# A helical minibinder against a gammaproteobacterial histidine kinase

The binder covered a surface where a helix met several loops on its target, a histidine kinase from Gammaproteobacteria. Hydrophobic side chains lay there alongside acidic and basic ones. The sequence used may represent a single domain of the protein.

Target sequence: MIIKPNPKQILLVDDDELFLKILTQYLDEAQYSYIACKDSQLAQNYLLQDPDKFFVVLSDRVMPKLHGLQLLTQMKRNALEIPLVLFSGEASKEERCEAIAQGVYDFFYKPISKELLFALLKKIKKQLL

Starting minibinder, 90 residues: MLSPKEKADLLAERLVEAQLSGEPSKIGEAFKLVLKEALLDPEVGEGIQERIKEIAKENPKDLPKIYKAYQSIKFIRRNREEIKKVLKKN

A model of the two together, with the target as the first chain:
């Protein structure tokens, strides 16, 4: 029996270690599997090497080296159809609308509540069924 | 007379306590004081940010609320010159 790879993991990308701590605490509580990266280039490498391991990318909008929208662009260039969700400590309404128009799955201000994070993840997993 | 570090520690703790309380008036009062002091002295602003990071690491259960305090001082420091311009015009 051949079982298709199940994209079970979440890729977290953020150089803000406090926000990563918030997210990983919530994900641990709900027993989600994840890889957390402070380095956006390392995150890109994970996506290119092993894209089938991930069902969602949760990324900061503004990061050193590679911003979240640039990561989305690289994912599109490589035909990766993994949903990407952006988080930001600050953004104008225009910046949010622009990100959605470029194809991010969703956009949230930091921090996200536990309830909203779990609802988001359930929604994404449901759409993958 | 408080050193910049002592002032920063007190202000950081006040802002965190206000966020933990959840009371909008306390949050607003603490924010105004932090804004005033961080605009006057960048060393105080930096100290506030660093002290909030320490408090966050020591209190993981309260991290989401402490993070809001951290975001407040980051905003002030990132936009210091723009805020000063707006306040001096009026």
């Amino acid at each position: 029996m051949i079982i298709k790879p199940n994209p079970k993991q979440i890729l977290l990308v953020d150089d803000d270690e406090l926000f990563l701590k918030i997210l990983t605490q919530y994900l641990d509580e709900a027993q989600y599997s994840y890889i957390a990266c402070k380095d956006s280039q390392l995150a890109q490498n994970y996506l290119l090497q092993d894209p089938d391991k991930f069902f969602v990318v949760l990324s900061d909008r503004v990061m050193p080296k590679l911003h979240g929208l640039q990561l989305l662009t690289q994912m599109k260039r490589n035909a990766l159809e993994i949903p990407l969700v952006l988080f930001s400590g600050e953004a104008s309404k225009e910046e949010r609308c622009e990100a959605i128009a470029q194809g991010v799955y969703d956009f949230f201000y930091k921090p996200i509540s536990k309830e909203l994070l779990f609802a988001l993840l359930k929604k994404i997993k449901k759409q993958l069924l | 007379m408080l050193s910049p570090k002592e002032k920063a520690d007190l202000l950081a703790e006040r802002l965190v306590e206000a966020q933990l309380s959840g009371e909008p008036s306390k949050i607003g009062e603490a924010f105004k004081l932090v804004l005033k002091e961080a605009l006057l002295d960048p060393e105080v602003g930096e100290g506030i940010q660093e002290r909030i990071k320490e408090i966050a690491k020591e209190n993981p259960k309260d991290l989401p609320k402490i993070y809001k305090a951290y975001q407040s001082i980051k905003f002030i420091r990132r936009n210091r010159e723009e805020i000063k311009k707006v306040l001096k015009k009026n």

The target's helix presented Leu18, Phe19 and Ile22 beside the charged Glu17 and Lys21, while its loops supplied Asp16, Glu90, Lys110 and Pro111. From the binder's third helix, Ala56 rested against target Leu18, and Lys57 formed a salt bridge with target Glu17. From its fourth helix, Leu63, Tyr67 and Tyr70 lay over the hydrophobic residues, Gln71 hydrogen-bonded to the backbone of target Lys110, and Arg78 paired with target Glu90.

All structures and changes in binding came from computational prediction, not from laboratory measurement. Each trial was made from and compared with the best design so far, called the template.

## Trial 1: Y67N, F75N and N79Y

Together, Y67N, F75N and N79Y in the fourth helix were predicted to impair binding. Binder Tyr67 had hydrogen-bonded to the target's Asp16 and nestled among its Leu18, Phe19, Ile22, Lys110 and Pro111, whereas binder Phe75 and Asn79 had only grazed target Glu90. The variant could not be placed reliably and was set aside. Asparagine probably could not fill the space left by the tyrosine ring, although the mutations were not tested separately.

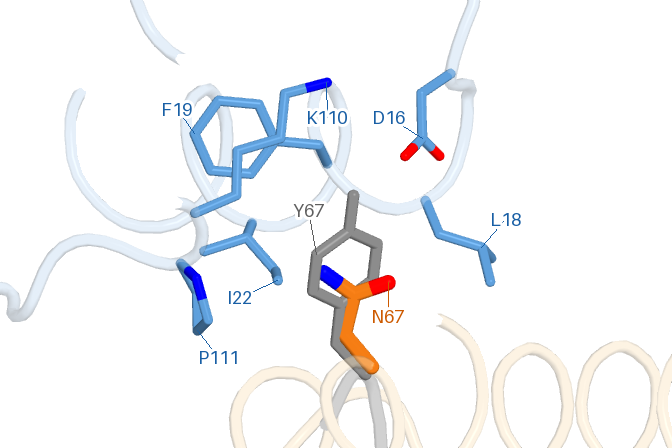
Y67N laid onto the template's pose, with the old side chain in gray, the new one in orange, and target Asp16, Leu18, Phe19, Ile22, Lys110 and Pro111 in blue. Throughout, dashed lines are the polar contacts of just the one model drawn; the text counts only contacts that most of the models share.

## Trial 2: R80P

R80P, in the fourth helix, was predicted to leave binding about the same. Neither arginine nor proline made a lasting contact with the target. Proline tends to distort helices, which may explain why nearby binder Arg78 lost its salt bridge to target Glu90. That loss carried no evident cost, and the starting design remained the template.

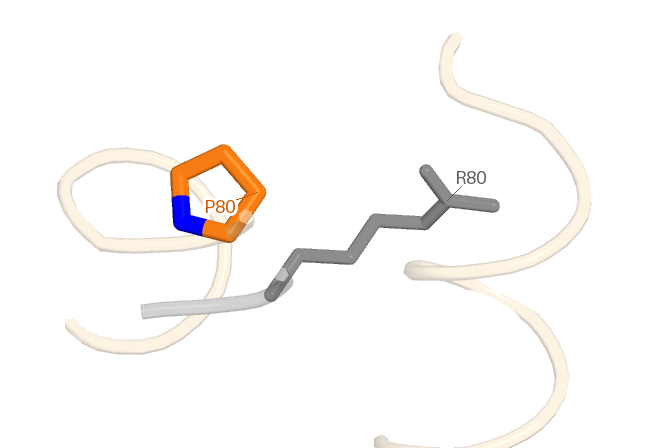
R80P, with no target residue close enough to be drawn.

## Trial 3: R78H

The R78H variant was expected to be a weaker binder. Arginine had reached from the fourth helix to the carboxylate of target Glu90, and with histidine no dependable arrangement of the complex emerged. Histidine is shorter and mostly uncharged, so it is a poor substitute in an ion pair. However, the same salt bridge had vanished harmlessly with R80P, so its loss alone did not explain the result. The binder kept Arg78.

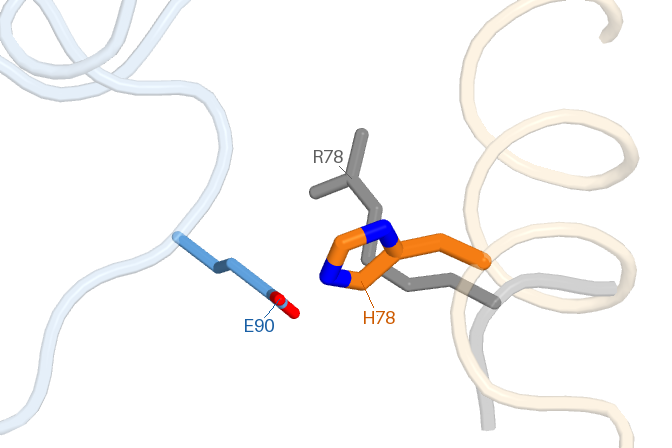
R78H beside target Glu90.

## Trial 4: N79H

N79H was predicted to improve binding. Asparagine at this fourth-helix position had scarcely reached target Glu90, whereas histidine formed a hydrogen bond with it. The imidazole ring can hold a donor slightly farther from the backbone, which plausibly suited the distance to the carboxylate. This variant became the template.

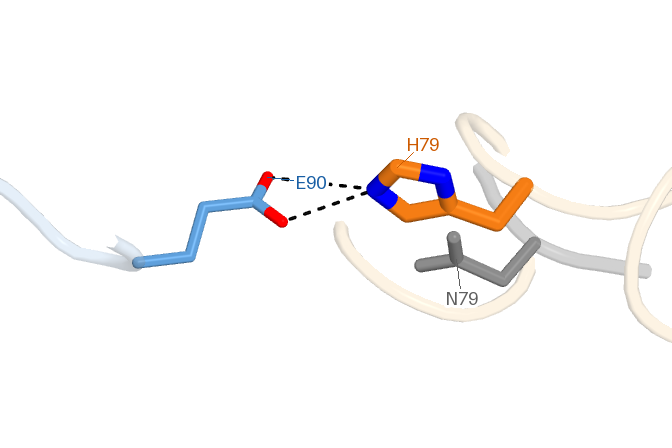
N79H beside target Glu90.

## Trial 5: K57M

With K57M in its third helix, the design was predicted to bind better. The lysine's salt bridge to target Glu17 gave way to methionine packing against target Leu18, and binder Lys53 also settled against that leucine. Exposed ion pairs compete with water and often contribute little, so covering more of a hydrophobic side chain may have been a profitable exchange. K57M was carried forward.

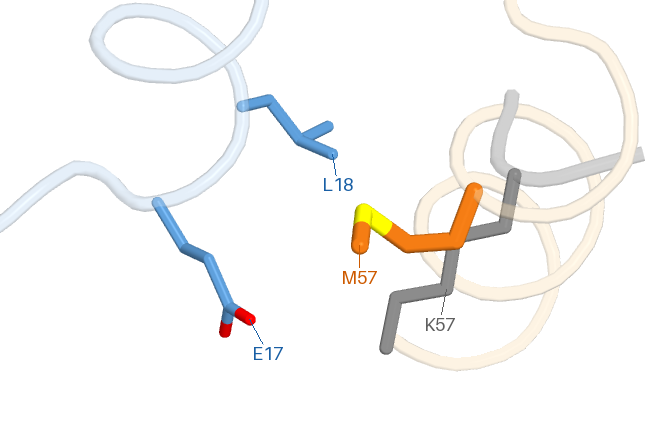
K57M with target Glu17 and Leu18.

## Trial 6: Q71R

Q71R, in the fourth helix, was expected to hurt binding. Arginine preserved the glutamine's hydrogen bond to the backbone of target Lys110 and added a contact with target Gly89, so the contacts offered no clear explanation. One possibility was the cost of confining a long, positively charged side chain near a lysine. The template retained Gln71.

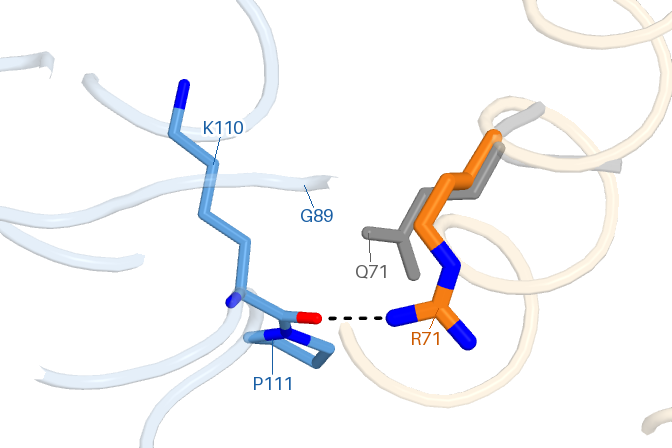
Q71R with target Gly89, Lys110 and Pro111.

## Trial 7: P4S

Predicted binding was essentially unchanged by P4S. The position lay in the binder's first helix, where neither proline nor serine engaged the target in any sustained way. The mutation was not kept.

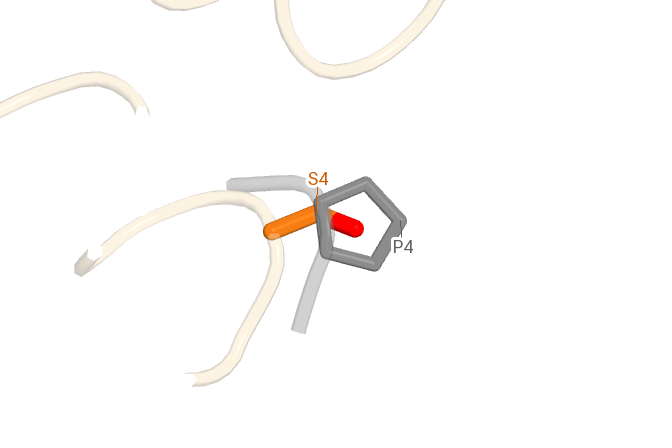
P4S, with no target residue near enough to show.

## Trial 8: Y70K

The Y70K variant was predicted to bind far worse. Like the tyrosine before it, this fourth-helix lysine touched target Leu18, and it added a salt bridge to target Asp16. Binder His79 also gained packing against target Glu90. Elsewhere, however, binder Lys74 lost its own salt bridge to target Asp16, binder Gln71 lost its hydrogen bond to target Lys110, and binder Lys53 left target Leu18.

The new lysine may simply have displaced an existing charge partner while covering the leucine less fully than a ring did. The template stayed as it was.

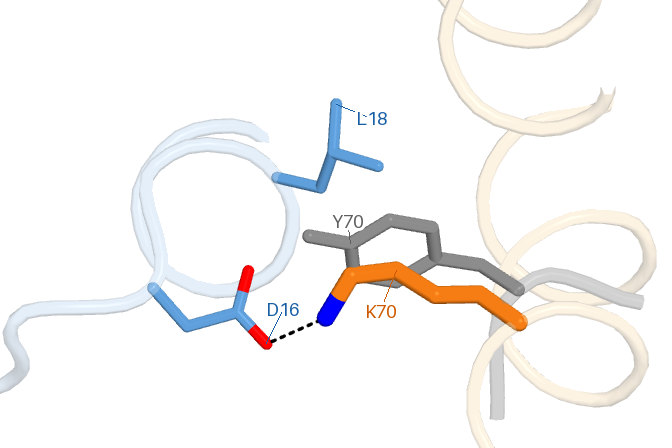
Y70K with target Asp16 and Leu18.

## Trial 9: K53L, A56M and Y67M

Combining K53L, A56M and Y67M was predicted to impair binding severely. In the template's third helix, Lys53 had formed a salt bridge with target Glu17 and, like its neighbour Ala56, had leaned on target Leu18. The variant had no trustworthy position on the target and was dropped. Possible causes included the lost charge at binder position 53, crowding at 56, and removal of the ring and hydroxyl at 67.

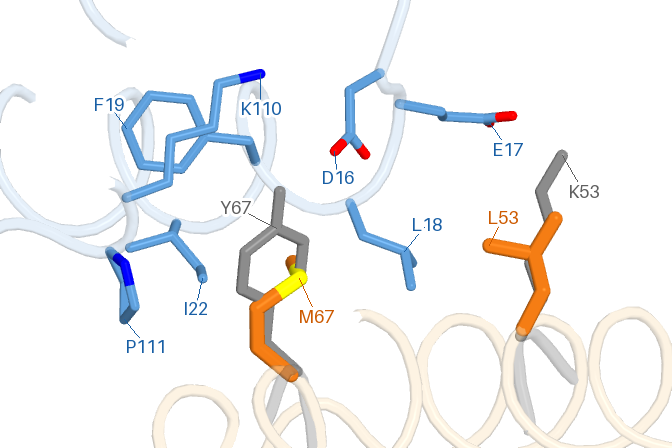
Y67M and K53L laid onto the template's pose, with target Asp16, Glu17, Leu18, Phe19, Ile22, Lys110 and Pro111.

## Trial 10: E54K, K68F and E82K

The set of E54K, K68F and E82K was expected to help binding. In the binder's fourth helix, Lys68 had made no stable contact, but phenylalanine there lay against target Pro111. Aromatic rings pack well against proline, making this a plausible source of the gain. Binder positions 54 and 82, in the third and fourth helices, stayed out of regular contact, although their charge reversals could have acted at a distance. All three mutations entered the template.

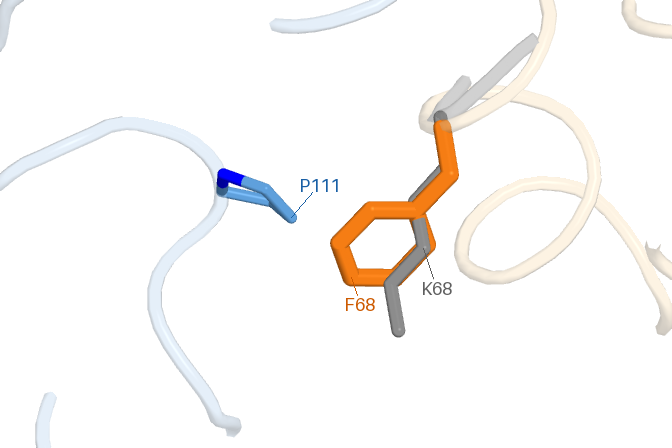
K68F beside target Pro111.

## Trial 11: I83L

I83L was expected to make little difference to binding. It exchanged one hydrophobic isomer for another in the fourth helix, and neither had a persistent partner on the target. The template kept isoleucine.

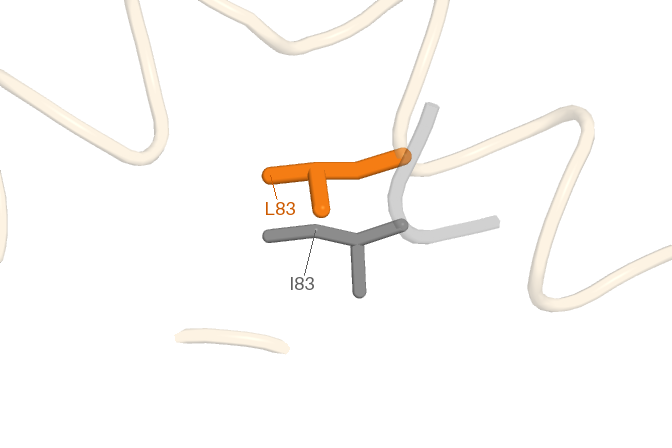
I83L, with no target residue within drawing distance.

## Trial 12: Y67A

On its own, Y67A gave what was expected to be a much weaker binder. The tyrosine had spanned the target's helix, at Leu18, Phe19 and Ile22, and its loop, at Lys110 and Pro111, while hydrogen-bonding to its Asp16. With alanine, no convincing complex was obtained. A methyl group presumably left this central space empty, and the mutation was rejected.

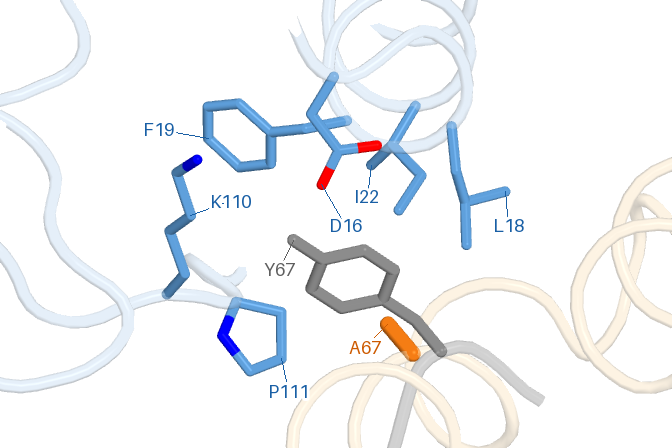
Y67A among target Asp16, Leu18, Phe19, Ile22, Lys110 and Pro111.

## Trial 13: K5E, I66E and Y70K

A variant carrying K5E, I66E and Y70K was predicted to bind much worse. Binder Tyr70 had covered target Leu18, while Lys5 in the first helix and Ile66 in the fourth had no regular contact with the target. The variant's placement was too uncertain to assign new contacts. Y70K alone had already been very unfavorable and could have accounted for the result, though a charge at position 66 might also have disturbed the binder's own packing. None of the mutations was retained.

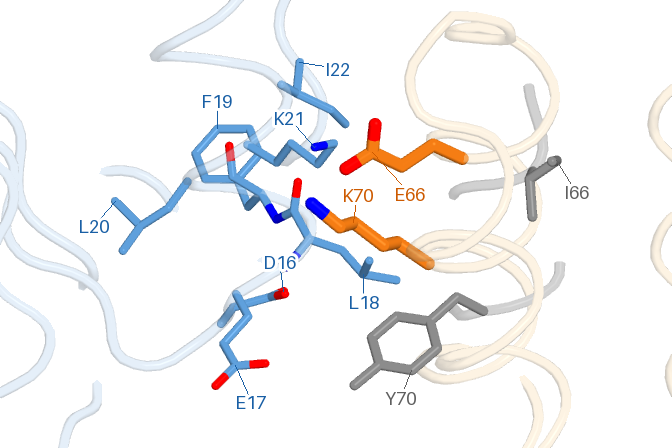
Y70K and I66E laid onto the template's pose, with target residues Asp16 through Ile22.

## Trial 14: K53M, A56L and F68R

K53M, A56L and F68R were jointly expected to hurt binding greatly. They removed the charge that had paired with target Glu17, enlarged a side chain next to target Leu18, and replaced the ring on target Pro111. How the variant would sit remained unresolved, and it was discarded. As in trial 9, loss of binder Lys53 came together with added bulk at position 56, so their effects could not be separated.

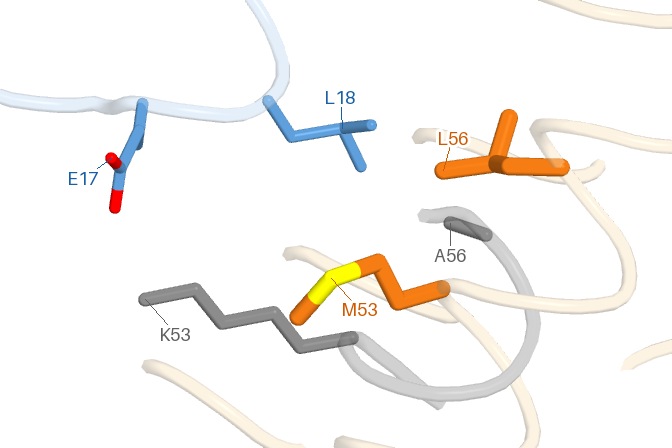
K53M and A56L with target Glu17 and Leu18.

## Trial 15: Y67H

Y67H was predicted to impair binding sharply, and it yielded no reliable bound structure. Although histidine is aromatic, it is smaller and more polar than tyrosine. It probably could not both cover the target's hydrophobic residues and reach its Asp16 as the phenol had done. The template again kept Tyr67.

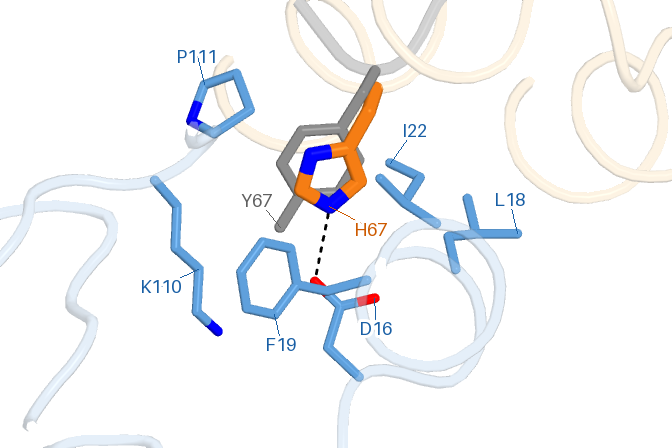
Y67H among target Asp16, Leu18, Phe19, Ile22, Lys110 and Pro111.

## Trial 16: A56G, P64Y and V86K

With A56G, P64Y and V86K, the design was expected to be a stronger binder. Pro64, in the binder's fourth helix, had only brushed target Ile22 and Tyr26, whereas tyrosine there packed against target Pro111. Glycine at binder position 56 gave up most of the alanine's contact with target Leu18, and position 86 had no lasting partner before or after. Binder His79 also gained packing against target Glu90.

Further aromatic cover for the proline was a likely contributor, but no mutation was isolated. All three were carried into the template.

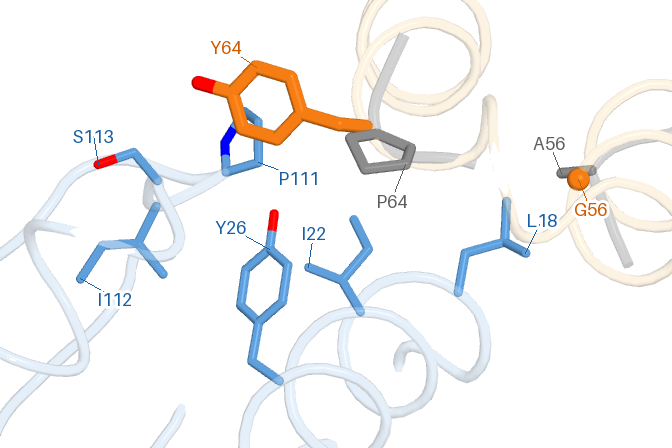
P64Y and A56G with target Leu18, Ile22, Tyr26, Pro111, Ile112 and Ser113.

## Trial 17: Y67F, Y70Q and F75M

The fourth-helix variant with Y67F, Y70Q and F75M was predicted to bind worse. Binder Phe67 preserved the tyrosine's hydrophobic contacts but lost its hold on target Asp16. Binder Gln70 hydrogen-bonded to that aspartate instead and still touched target Leu18. Methionine at binder position 75 did not maintain the phenylalanine's packing against target Glu90, binder His79 lost both its hydrogen bond and its packing there, and binder Gln71 lost its bond to target Lys110.

The new hydrogen bond apparently could not offset these scattered losses, and the template was retained.

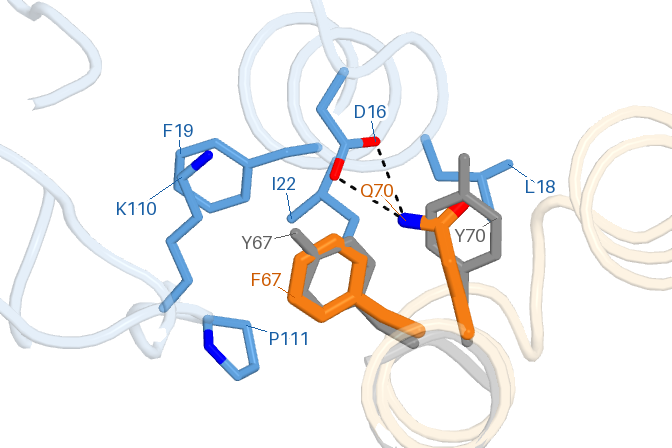
Y67F and Y70Q with target Asp16, Leu18, Phe19, Ile22, Lys110 and Pro111.

## The resulting design

The best design was that of trial 16, which was predicted to bind far better than the starting design and had a confidently modelled interface. It carried E54K, A56G, K57M, P64Y, K68F, N79H, E82K and V86K.

Final sequence: MLSPKEKADLLAERLVEAQLSGEPSKIGEAFKLVLKEALLDPEVGEGIQERIKKIGMENPKDLYKIYFAYQSIKFIRRHREKIKKKLKKN

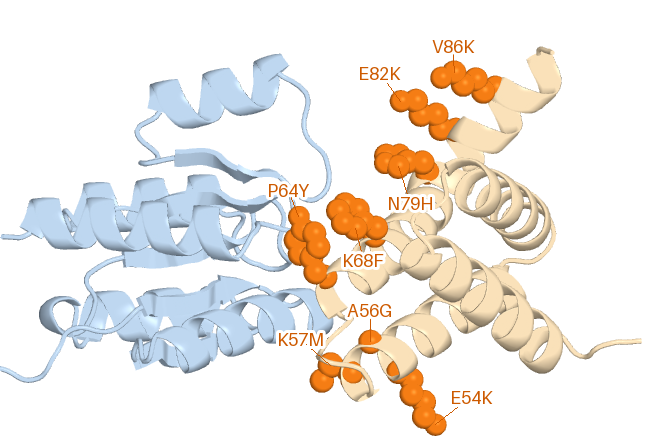
The final complex, with the target in pale blue, the binder in pale orange, and side chains that differ from the start as orange spheres.

## What the target wanted from a binder

The predictions favored an aromatic centre on the binder's fourth helix. Tyr67 joined hydrophobic packing to a hydrogen bond with target Asp16, and every variant lacking it fared worse. Binder Tyr70, Leu63 and Met57 covered target Leu18, with methionine preferred to lysine at position 57. Binder Tyr64 and Phe68 placed rings against target Pro111, although each arrived with other mutations.

Around this centre, the favored design supplied polar partners. Binder Lys53 paired with target Glu17, binder Lys74 with target Asp16, and binder Gln71 with the backbone of target Lys110. Target Glu90 received a salt bridge from binder Arg78, a hydrogen bond from binder His79 and packing from binder Phe75.

Single mutations at binder positions 4, 80 and 83, outside the interface, brought no predicted gain. The predictions disfavored smaller side chains at 67, lysine at 70, arginine at 71 and histidine at 78. Less certainly, because the changes always came together, they also argued against a hydrophobic residue at 53 combined with a bulky one at 56.